# Reading an antibody interface on a Yippee domain protein

The target, a Yippee domain-containing protein from the Fusarium fujikuroi species complex: MCSIVTINFYCKRCGTYLGNTVEDRKCAAARLGGRNYHRRGPERRTETYRLKWTDCDDCQYEYSVYCDAIRSGISYPIPNPPFN

The starting antibody Fv: VH: EVQLQESGPSLVKPSQTLSLTCSVTGDSFTYKMWSWIRKFPGNKLEYMGYIASGGVTGYHPSLKSRISITRDTSKNQHYLQLSSVTTEDTATYYCANGALSYWGEGTLVTVSA VL: DIVLTQSPATLSVTPGDSVSLSCRASQSVSNELHWYQQKSHESPRLLIKYASTSMSGIPSRFSGSGSGTDFTLSINSVETEDFGMYFCQQFYTGSLTFGGGTKLEIK

In silico complex, binder last:
């Protein structure tokens, strides 16, 4: 069965939503030279992927705050979850 | 996605403590950085402060003696307390994520005798 | 710490005009500058992140440019829904600051 898959991206560190992409995934009928989709149309599915904190604006901003504190000699607890 | 909603009293008397709650819904981790911002009459925005994922807070210097930002991760809520308010604290108060890409609806708080 | 000066304070335009809004920083913020739109009775909406990257769903008539200290938000062919306040905001340091805003209003 052919599928239209929405892939949702989230930050691995903080869970912030980072956007999506949509993919058409071929089915056996399409691979065997079939035309287009099944009579009822494609099935819609959702998948989730997690990206590194460096792809997350919230985590990058928090890292900047952490780095500013360290650079200024201000005590700052070890970030949790960690950066790396 | 992430939704934020401020709640609390709309009228506060001078010298009292303003207390607001931000409720967070949607897909997110419990350990996020959260911010409070206010908009004064006259369209001036002031960043009030944050609570970071490790519980560390940072506050605007002019507010440091009167402000407290706390959280309850089990309820997906974070809180603003501003003590000893005056009429100059009348503003619309917003909660937001750390990078300020998601904002709550805002709540107008009037400080009046 | 970092002061953001927006000019002009008010822009009066007719729909269909193209405009540029300026934000100048008191010291370099690299590309760590964002643009927000706030219409009456609404929350601020992030339009442009990192000086020039448009957020998803933002009309293509909005674009940002600049780096360092001088930044511009451009609106090609202003529509009636675009009237409201526009703010720049830096996060180059942990001390976030906003510009004073530019009001875009109908002539």
């Amino acid at each position: 069965m052919c599928s239209i898959v929405t892939i949702n991206f989230y930050c691995k560190r903080c869970g912030t939503y980072l956007g999506n992409t949509v993919e058409d995934r071929k089915c056996a009928a399409a691979r065997l030279g079939g035309r287009n989709y099944h009579r009822r149309g494609p099935e819609r599915r959702t998948e989730t992927y997690r990206l590194k904190w460096t792809d997350c604006d919230d985590c990058q901003y928090e890292y900047s705050v952490y780095c500013d504190a360290i650079r200024s000699g201000i005590s700052y607890p070890i970030p949790n979850p960690p950066f790396n | 996605e992430v939704q934020l909603q401020e709640s609390g009293p709309s009228l506060v008397k001078p010298s009292q403590t303003l207390s607001l709650t931000c409720s967070v819904t949607g897909d997110s981790f419990t350990y996020k950085m959260w911010s409070w911002i206010r908009k004064f009459p006259g369209n001036k925005l002031e960043y009030m402060g944050y609570i970071a994922s490790g519980g560390v807070t940072g506050y605007h210097p002019s507010l440091k003696s009167r402000i407290s930002i706390t959280r309850d991760t089990s309820k997906n809520q974070h809180y603003l307390q501003l003590s000893s308010v005056t009429t100059e604290d009348t503003a619309t108060y917003y909660c937001a994520n750390g990078a300020l890409s998601y904002w709550g609806e805002g709540t107008l708080v009037t400080v009046s005798a | 710490d970092i002061v953001l000066t927006q000019s002009p304070a008010t822009l009066s335009v007719t729909p269909g005009d193209s405009v540029s809004l300026s934000c100048r920083a008191s010291q370099s913020v690299s590309n760590e500058l964002h643009w927000y739109q706030q219409k009456s009775h609404e929350s601020p909406r992030l339009l442009i992140k990192y000086a020039s990257t448009s957020m998803s769903g933002i009309p293509s008539r909005f674009s940002g440019s600049g780096s360092g200290t001088d930044f511009t938000l451009s609106i090609n062919s202003v529509e009636t829904e675009d009237f409201g306040m526009y703010f720049c905001q830096q996060f180059y340091t942990g001390s976030l600051t906003f510009g004073g805003g530019t009001k875009l209003e109908i002539k």

The site centers on a target helix bearing Asp57, Asp58, Tyr61, Glu62, Val65 and Asp68, flanked by loops at Lys12 to Tyr17 and Tyr76 to Pro81. Binder residues carry VH or VL, unprefixed residues are the target's, and numbering is sequential along each chain.

All structures and all verdicts on binding here are computed rather than measured. Each design is built on the incumbent, the best so far, and compared with it.

## Design 1

Is VL K49N/T93V a predicted gain, loss or neutral change for binding?

A loss, with no reliable pose. Framework residue VL Lys49 forms a salt bridge with Asp57, while VL Thr93 only grazes Asp68. Neutral asparagine cannot keep that charge pairing, which is the likelier cost.

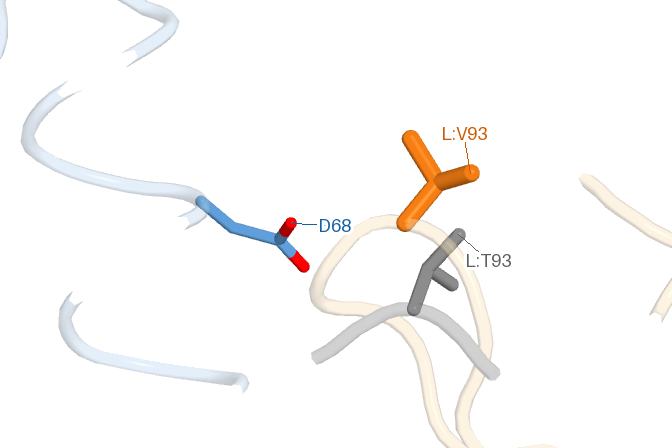
VL T93V near Asp68, overlaid on the earlier pose, with the old side chain gray, the new one orange and target residues blue. Here and below, any dashes link polar atoms that lie close in one sampled model; the text goes by what most predictions agree on, which may be fewer bonds.

## Design 2

If we swap in VH Y50T/A52V, is the binder expected to hold the target any differently?

Yes, it loses hold, and its placement becomes uncertain. In the incumbent's CDR-H2, VH Tyr50 lies against Val65 and VH Ala52 against Glu62. Threonine may be too short to cover Val65 as the ring does.

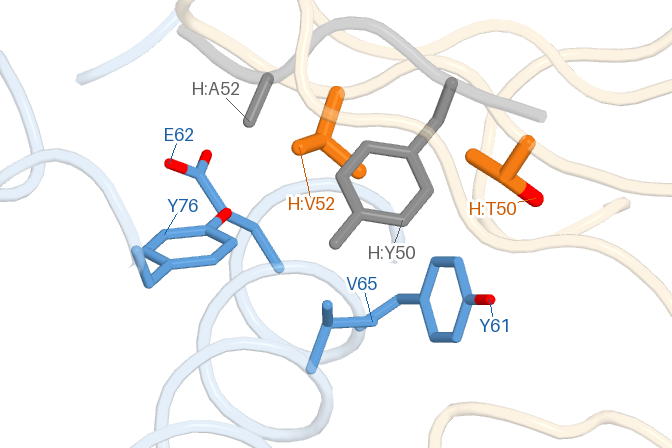
VH Y50T/A52V with Tyr61, Glu62, Val65 and Tyr76.

## Design 3

Up, down or flat: where does VH G98W/A99Y send predicted binding?

Down, with no dependable pose. In CDR-H3, VH Gly98 skims Asp58 and Tyr61, and VH Ala99 nestles against Asp57 and Asp58, hydrogen bonding to Asp58 through its backbone. Aromatic rings probably crowd this close approach.

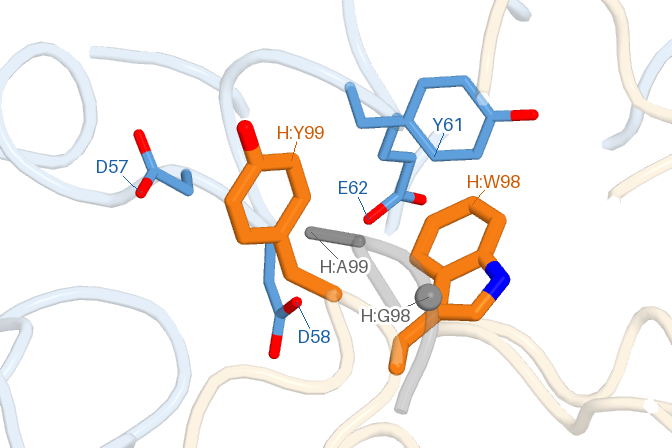
VH G98W/A99Y with Asp57, Asp58, Tyr61 and Glu62.

## Design 4

True or false: relative to the incumbent, would VH A99D with VL G94H favor binding in the model?

False; it strongly disfavors it, and no convincing pose emerges. Aspartate replacing VH Ala99 would bring negative charge beside Asp57 and Asp58. Histidine might also disturb the backbone hydrogen bond from VL Gly94 to Asp68.

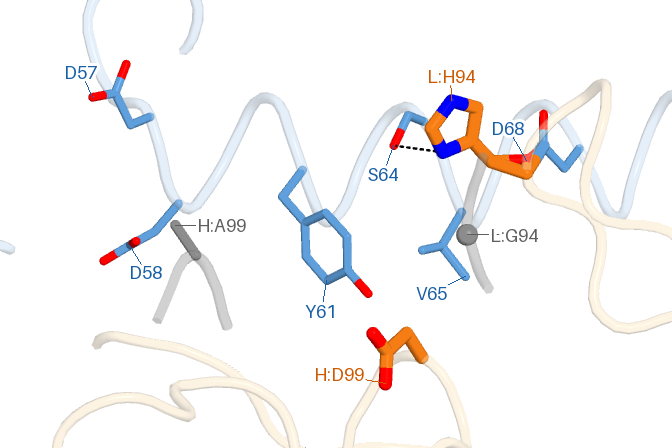
VH A99D and VL G94H with Asp57, Asp58, Tyr61 and Asp68.

## Design 5

Will VH Y31R/G54V let the binder engage more strongly, by prediction?

Yes, more strongly, and this becomes the incumbent. VH Arg31 in CDR-H1 rests on Pro81 as the tyrosine did. Where VH Gly54 only brushed Glu62 and Asn80, valine packs against Tyr76, Pro77 and Pro79. A nonpolar side chain suits these rings and plausibly helps, though neither substitution is tested alone.

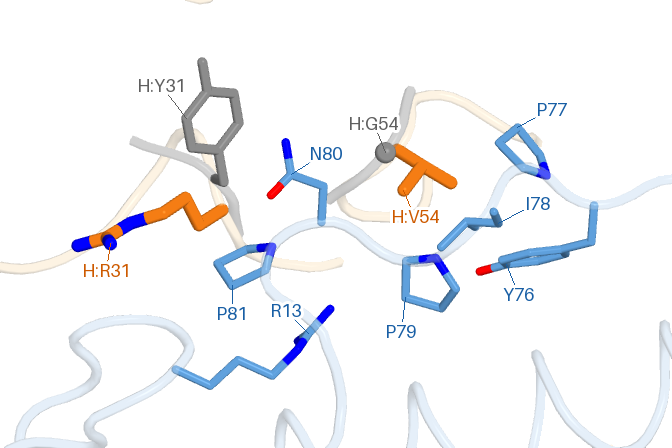
VH Y31R/G54V with Arg13, Tyr76, Pro77, Pro79 and Pro81.

## Design 6

Does VH M33V/G98K count as a predicted gain, loss or neutral change?

A large loss, leaving the pose unresolved. VH Met33 spans Tyr61, Glu62 and Val65, a reach valine probably lacks. VH Gly98 here makes a backbone hydrogen bond to Asp58, and lysine may not fit despite its complementary charge.

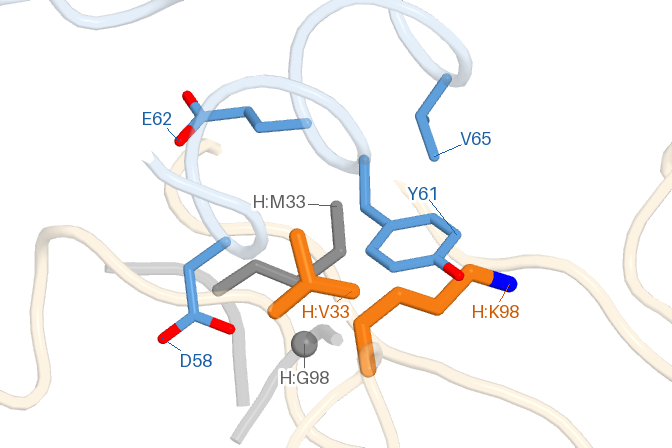
VH M33V/G98K with Asp58, Tyr61, Glu62 and Val65.

## Design 7

With VH Y50R/A52G swapped in, does the modelled hold change?

Yes, it weakens greatly, and the binder cannot be placed reliably. Arginine trades the VH Tyr50 ring for a charge poorly suited to nonpolar Val65. Glycine removes the methyl of VH Ala52, which lightly touches Glu62 and Tyr76. Either could contribute.

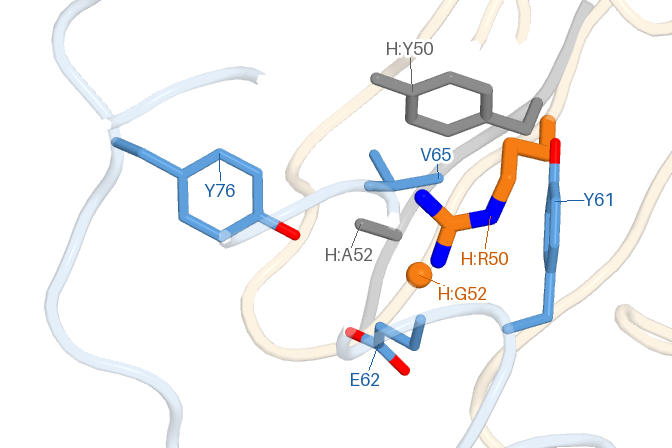
VH Y50R/A52G overlaid on the earlier pose, with Tyr61, Glu62, Val65 and Tyr76.

## Design 8

Does predicted binding go up, down or stay flat under VH N97Q with VL G94P?

Up, and both substitutions carry forward. The longer VH Gln97 keeps asparagine's hydrogen bond and packing with Asp58 and also bonds to Thr16. VL Gly94 in CDR-L3 had been only skimming the helix; proline packs on Val65 and Asp68 and makes a backbone hydrogen bond to Tyr61.

Elsewhere, VH Glu1 meets Tyr17, while VH Lys32 gives up its Thr16 hydrogen bond and Asp58 salt bridge. The new contacts apparently outweigh these losses.

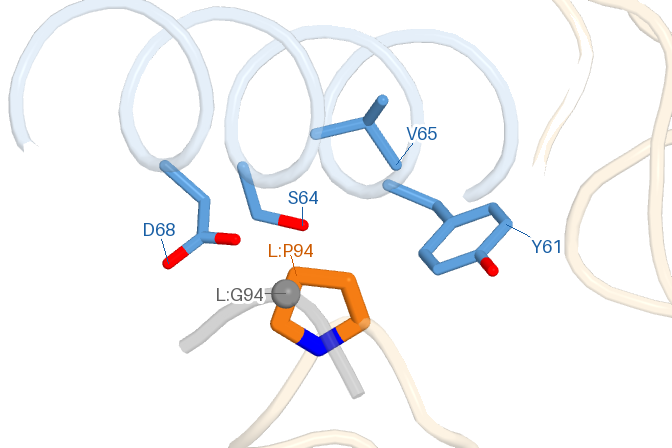
VL G94P with Tyr61, Ser64, Val65 and Asp68.

## Design 9

True or false: is VH S53G with VL Y50W predicted to favor binding?

False; it disfavors it heavily. VH Ser53 hydrogen bonds to Glu62 through both side chain and backbone, whereas glycine hardly reaches it. VL Tyr50 bonds to Asp57 and Gln60; tryptophan keeps the Asp57 bond but merely leans on Gln60. Losing these polar links is the likely cost.

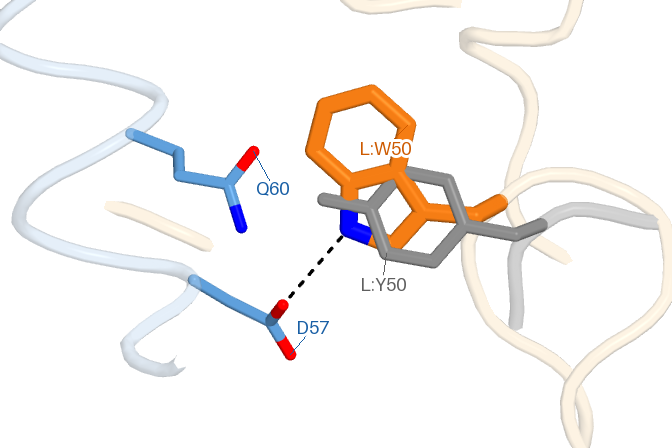
VL Y50W with Asp57 and Gln60.

## Design 10

Will VH Q97T/A99K strengthen engagement in the model?

No, it is far weaker, with no trustworthy pose. Threonine is probably too short to bridge Thr16 and Asp58 like VH Gln97. VH Ala99 sits against Asp57, Asp58 and Tyr61, and aromatic, acidic and basic replacements have all appeared in losing designs, suggesting limited room.

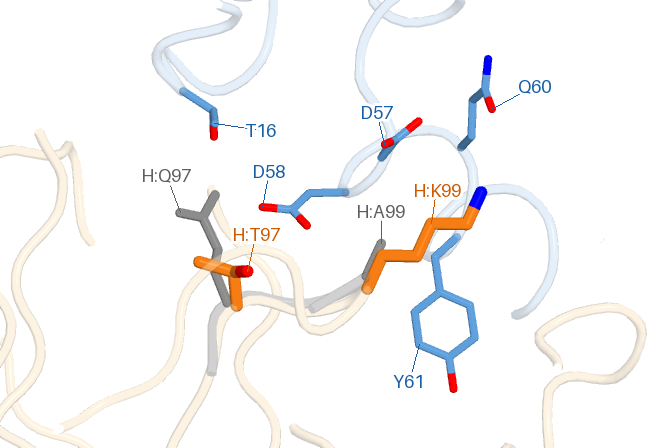
VH Q97T/A99K with Thr16, Asp57, Asp58 and Tyr61.

## Design 11

Gain, loss or neutral: what is predicted for VH G98K/L100R?

A large loss, without a settled pose. VH Gly98 and VH Leu100 both touch Asp58 only lightly. Positive charges might seem natural partners for it, but their long side chains may disrupt how CDR-H3 sits.

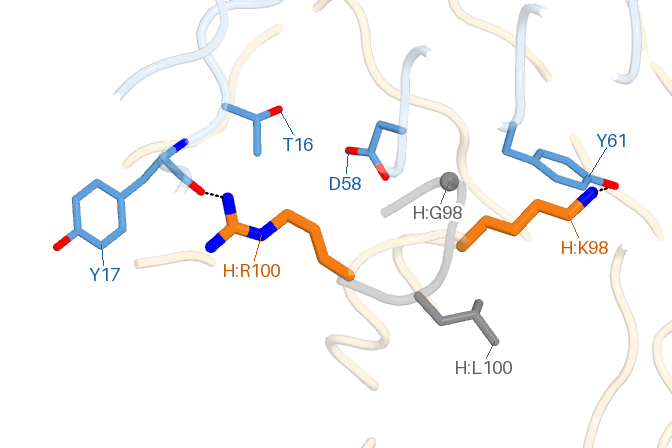
VH G98K/L100R with Thr16, Tyr17, Asp58 and Tyr61.

## Design 12

If we swap in VH S53N/Q97R, does the computed hold differ?

Yes, it loses hold. VH Asn53 bonds to the Asn80 backbone, abandoning serine's bonds to Glu62. VH Arg97 forms a salt bridge with Asp58 but only packs on Thr16, where glutamine hydrogen bonded. VH Glu1 and VH Tyr102 also let go of Tyr17, and VH Met33 of Val65. The salt bridge apparently cannot compensate.

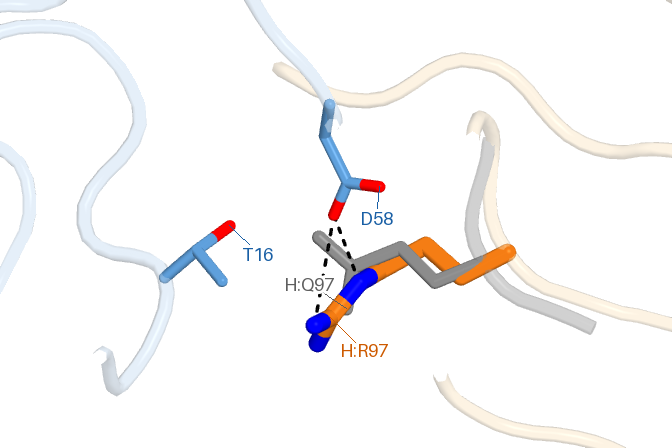
VH Q97R with Thr16 and Asp58.

## Design 13

Up, down or flat: how does VH Y102L with VL P94L affect predicted binding?

Flat, so the incumbent stays. VH Tyr102 packs on Thr16 and bonds to the Tyr17 backbone, while leucine makes no lasting contact. VL Leu94 retains proline's contacts and adds packing on Tyr61 and Ser64. Elsewhere, VH Arg31 gains a bond to the Lys12 backbone and VH Tyr47 loses one to Tyr61. These and other shifts may cancel.

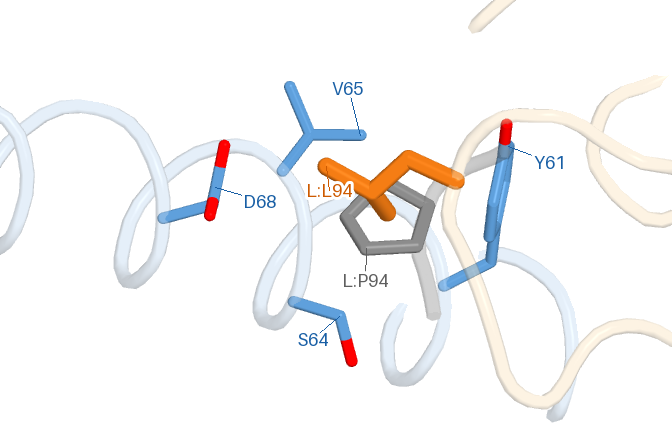
VL P94L with Tyr61, Ser64, Val65 and Asp68.

## Design 14

True or false: should VH A52T with VL S56N favor binding, as modelled?

True, and this is the new incumbent. VH Thr52 turns alanine's glancing contacts into packing on Glu62 and a hydrogen bond to Tyr76. VL Asn56 just grazes Asn20, as serine did. The threonine is the likelier contributor, offering a hydroxyl that alanine, glycine and valine lack. Meanwhile, VL Tyr50 packs on Asp57 but loses its Gln60 bond, and VH Met33 leaves Val65.

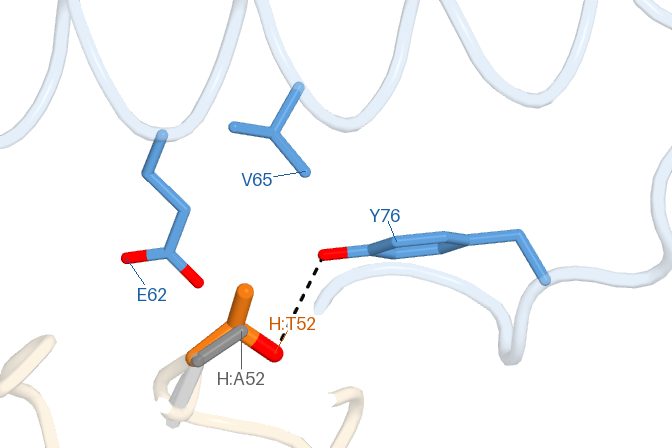
VH A52T with Glu62, Val65 and Tyr76.

## Design 15

Will VH R31E/T52G make predicted engagement stronger?

No, much weaker. VH Glu31 packs on Cys14 and Pro81 just as arginine does, but VH Gly52 loses the Tyr76 bond and most contact with Glu62. Nearby, VH Ser53 releases Arg13, and VH Val54 exchanges Tyr76 for Asn80. This points to a loosened CDR-H2, although the charge reversal may also matter.

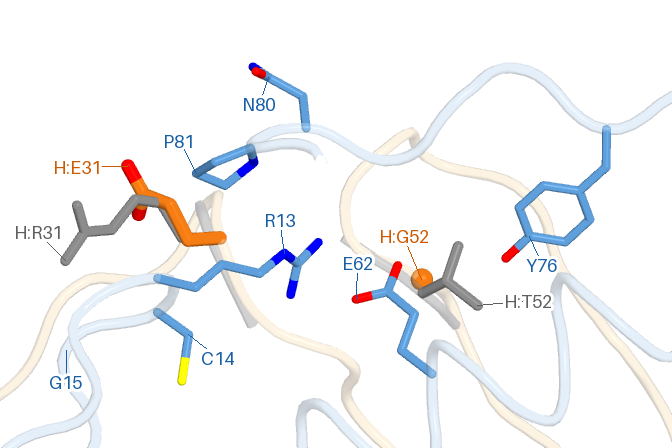
VH R31E/T52G with Arg13, Cys14, Glu62, Tyr76 and Pro81.

## Design 16

Would you label VH Q97K/G98Y a predicted gain, loss or neutral change?

A large loss. VH Lys97 keeps a Thr16 hydrogen bond and forms a salt bridge with Asp58, and VH Tyr98 packs on Tyr61, which glycine only skimmed. However, VH Met33 and VH Tyr47 lose Tyr61, and VH Thr52 shifts its packing from Glu62 to Tyr76. The added ring may displace established contacts.

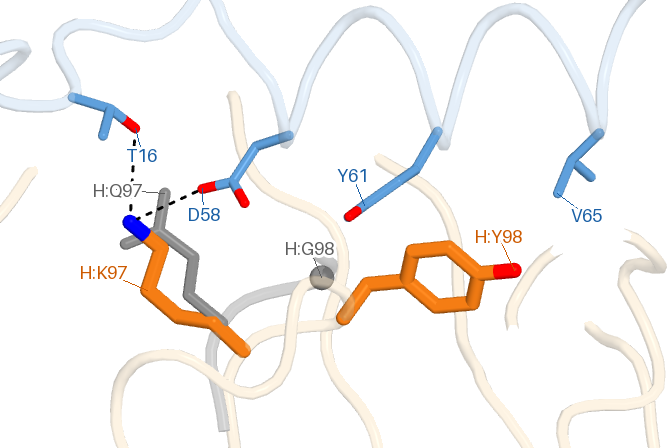
VH Q97K/G98Y with Thr16, Asp58, Tyr61 and Val65.

## Design 17

If we swap in VH S28N with VL F91S, is the hold expected to change?

Yes, it holds on better and becomes the incumbent. VH Asn28 brushes Cys14 and Gly15, where serine brushed only Cys14. VL Ser91 gives up phenylalanine's packing on Tyr61, and VH Lys32 loses a bond to the Cys14 backbone. The contacts do not explain this gain.

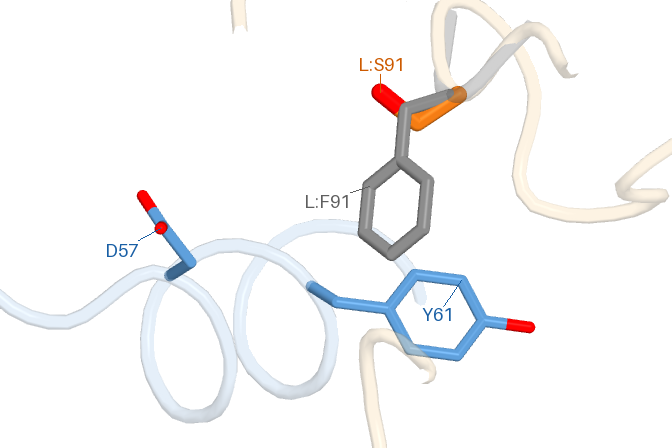
VL F91S with Asp57 and Tyr61.

## Design 18

Up, down or flat: what does VH Y50I with VL L96F do to predicted binding?

Sharply down, with no credible pose. Isoleucine is nonpolar but may not reproduce the fit of VH Tyr50 against Val65. Phenylalanine may be too bulky where VL Leu96 meets Tyr61.

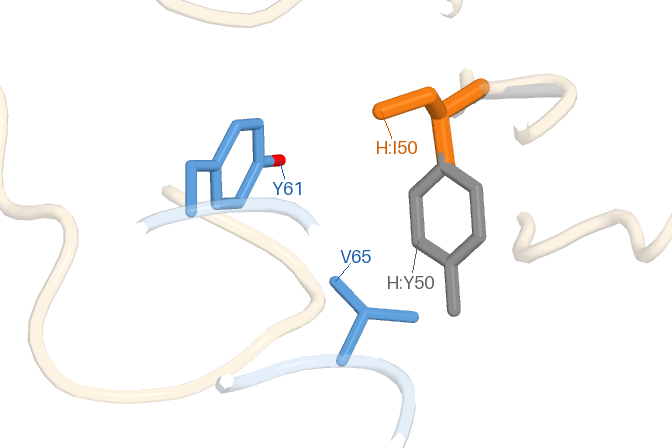
VH Y50I with Tyr61 and Val65.

## What the predictions favor

Design 17 is the best overall, with a confidently modelled interface and far better predicted binding than the start. It carries VH S28N/Y31R/A52T/G54V/N97Q and VL S56N/F91S/G94P.

Its sequence: VH: EVQLQESGPSLVKPSQTLSLTCSVTGDNFTRKMWSWIRKFPGNKLEYMGYITSVGVTGYHPSLKSRISITRDTSKNQHYLQLSSVTTEDTATYYCAQGALSYWGEGTLVTVSA VL: DIVLTQSPATLSVTPGDSVSLSCRASQSVSNELHWYQQKSHESPRLLIKYASTSMNGIPSRFSGSGSGTDFTLSINSVETEDFGMYFCQQSYTPSLTFGGGTKLEIK

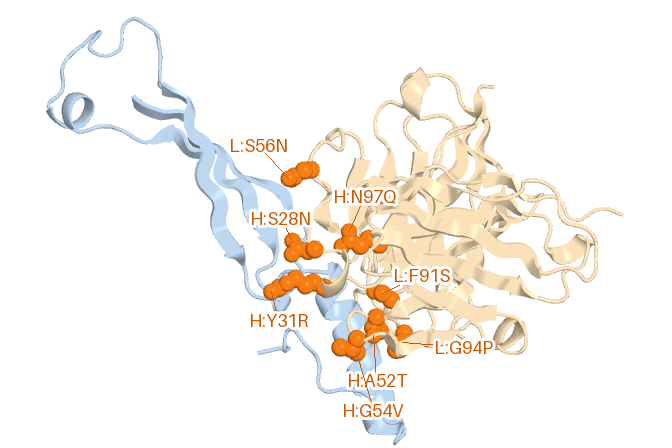
The final complex, with the target pale blue, the binder pale orange and side chains that differ from the start as orange spheres.

Substitutions always come in pairs, so preferences at single positions are inferences. Around the helix's acidic residues, the predictions favor well-placed polar partners: VL Lys49 and VL Tyr50 at Asp57, VH Gln97 bridging Asp58 and Thr16, VH Ser53 at Glu62, and VH Thr52 between Glu62 and Tyr76. Small VH Gly98 and VH Ala99 appear to let CDR-H3 approach closely.

For Tyr61 and Val65, they favor packing from VH Met33, VH Tyr50, VL Leu96 and proline or leucine at VL 94, while the VL Phe91 ring appears dispensable. On the flanking loops, they favor nonpolar VH Val54 and VH Val56 against Tyr76 and Pro77, with VH Arg31 beside Cys14 and Pro81.

They disfavor enlarging VH 98 or VH 99, replacing VH Tyr50 or VH Ser53, and putting glycine at VH 52. Above all, avoid adding positive charge to CDR-H3 simply because the helix is acidic: every design that does so is predicted to bind worse.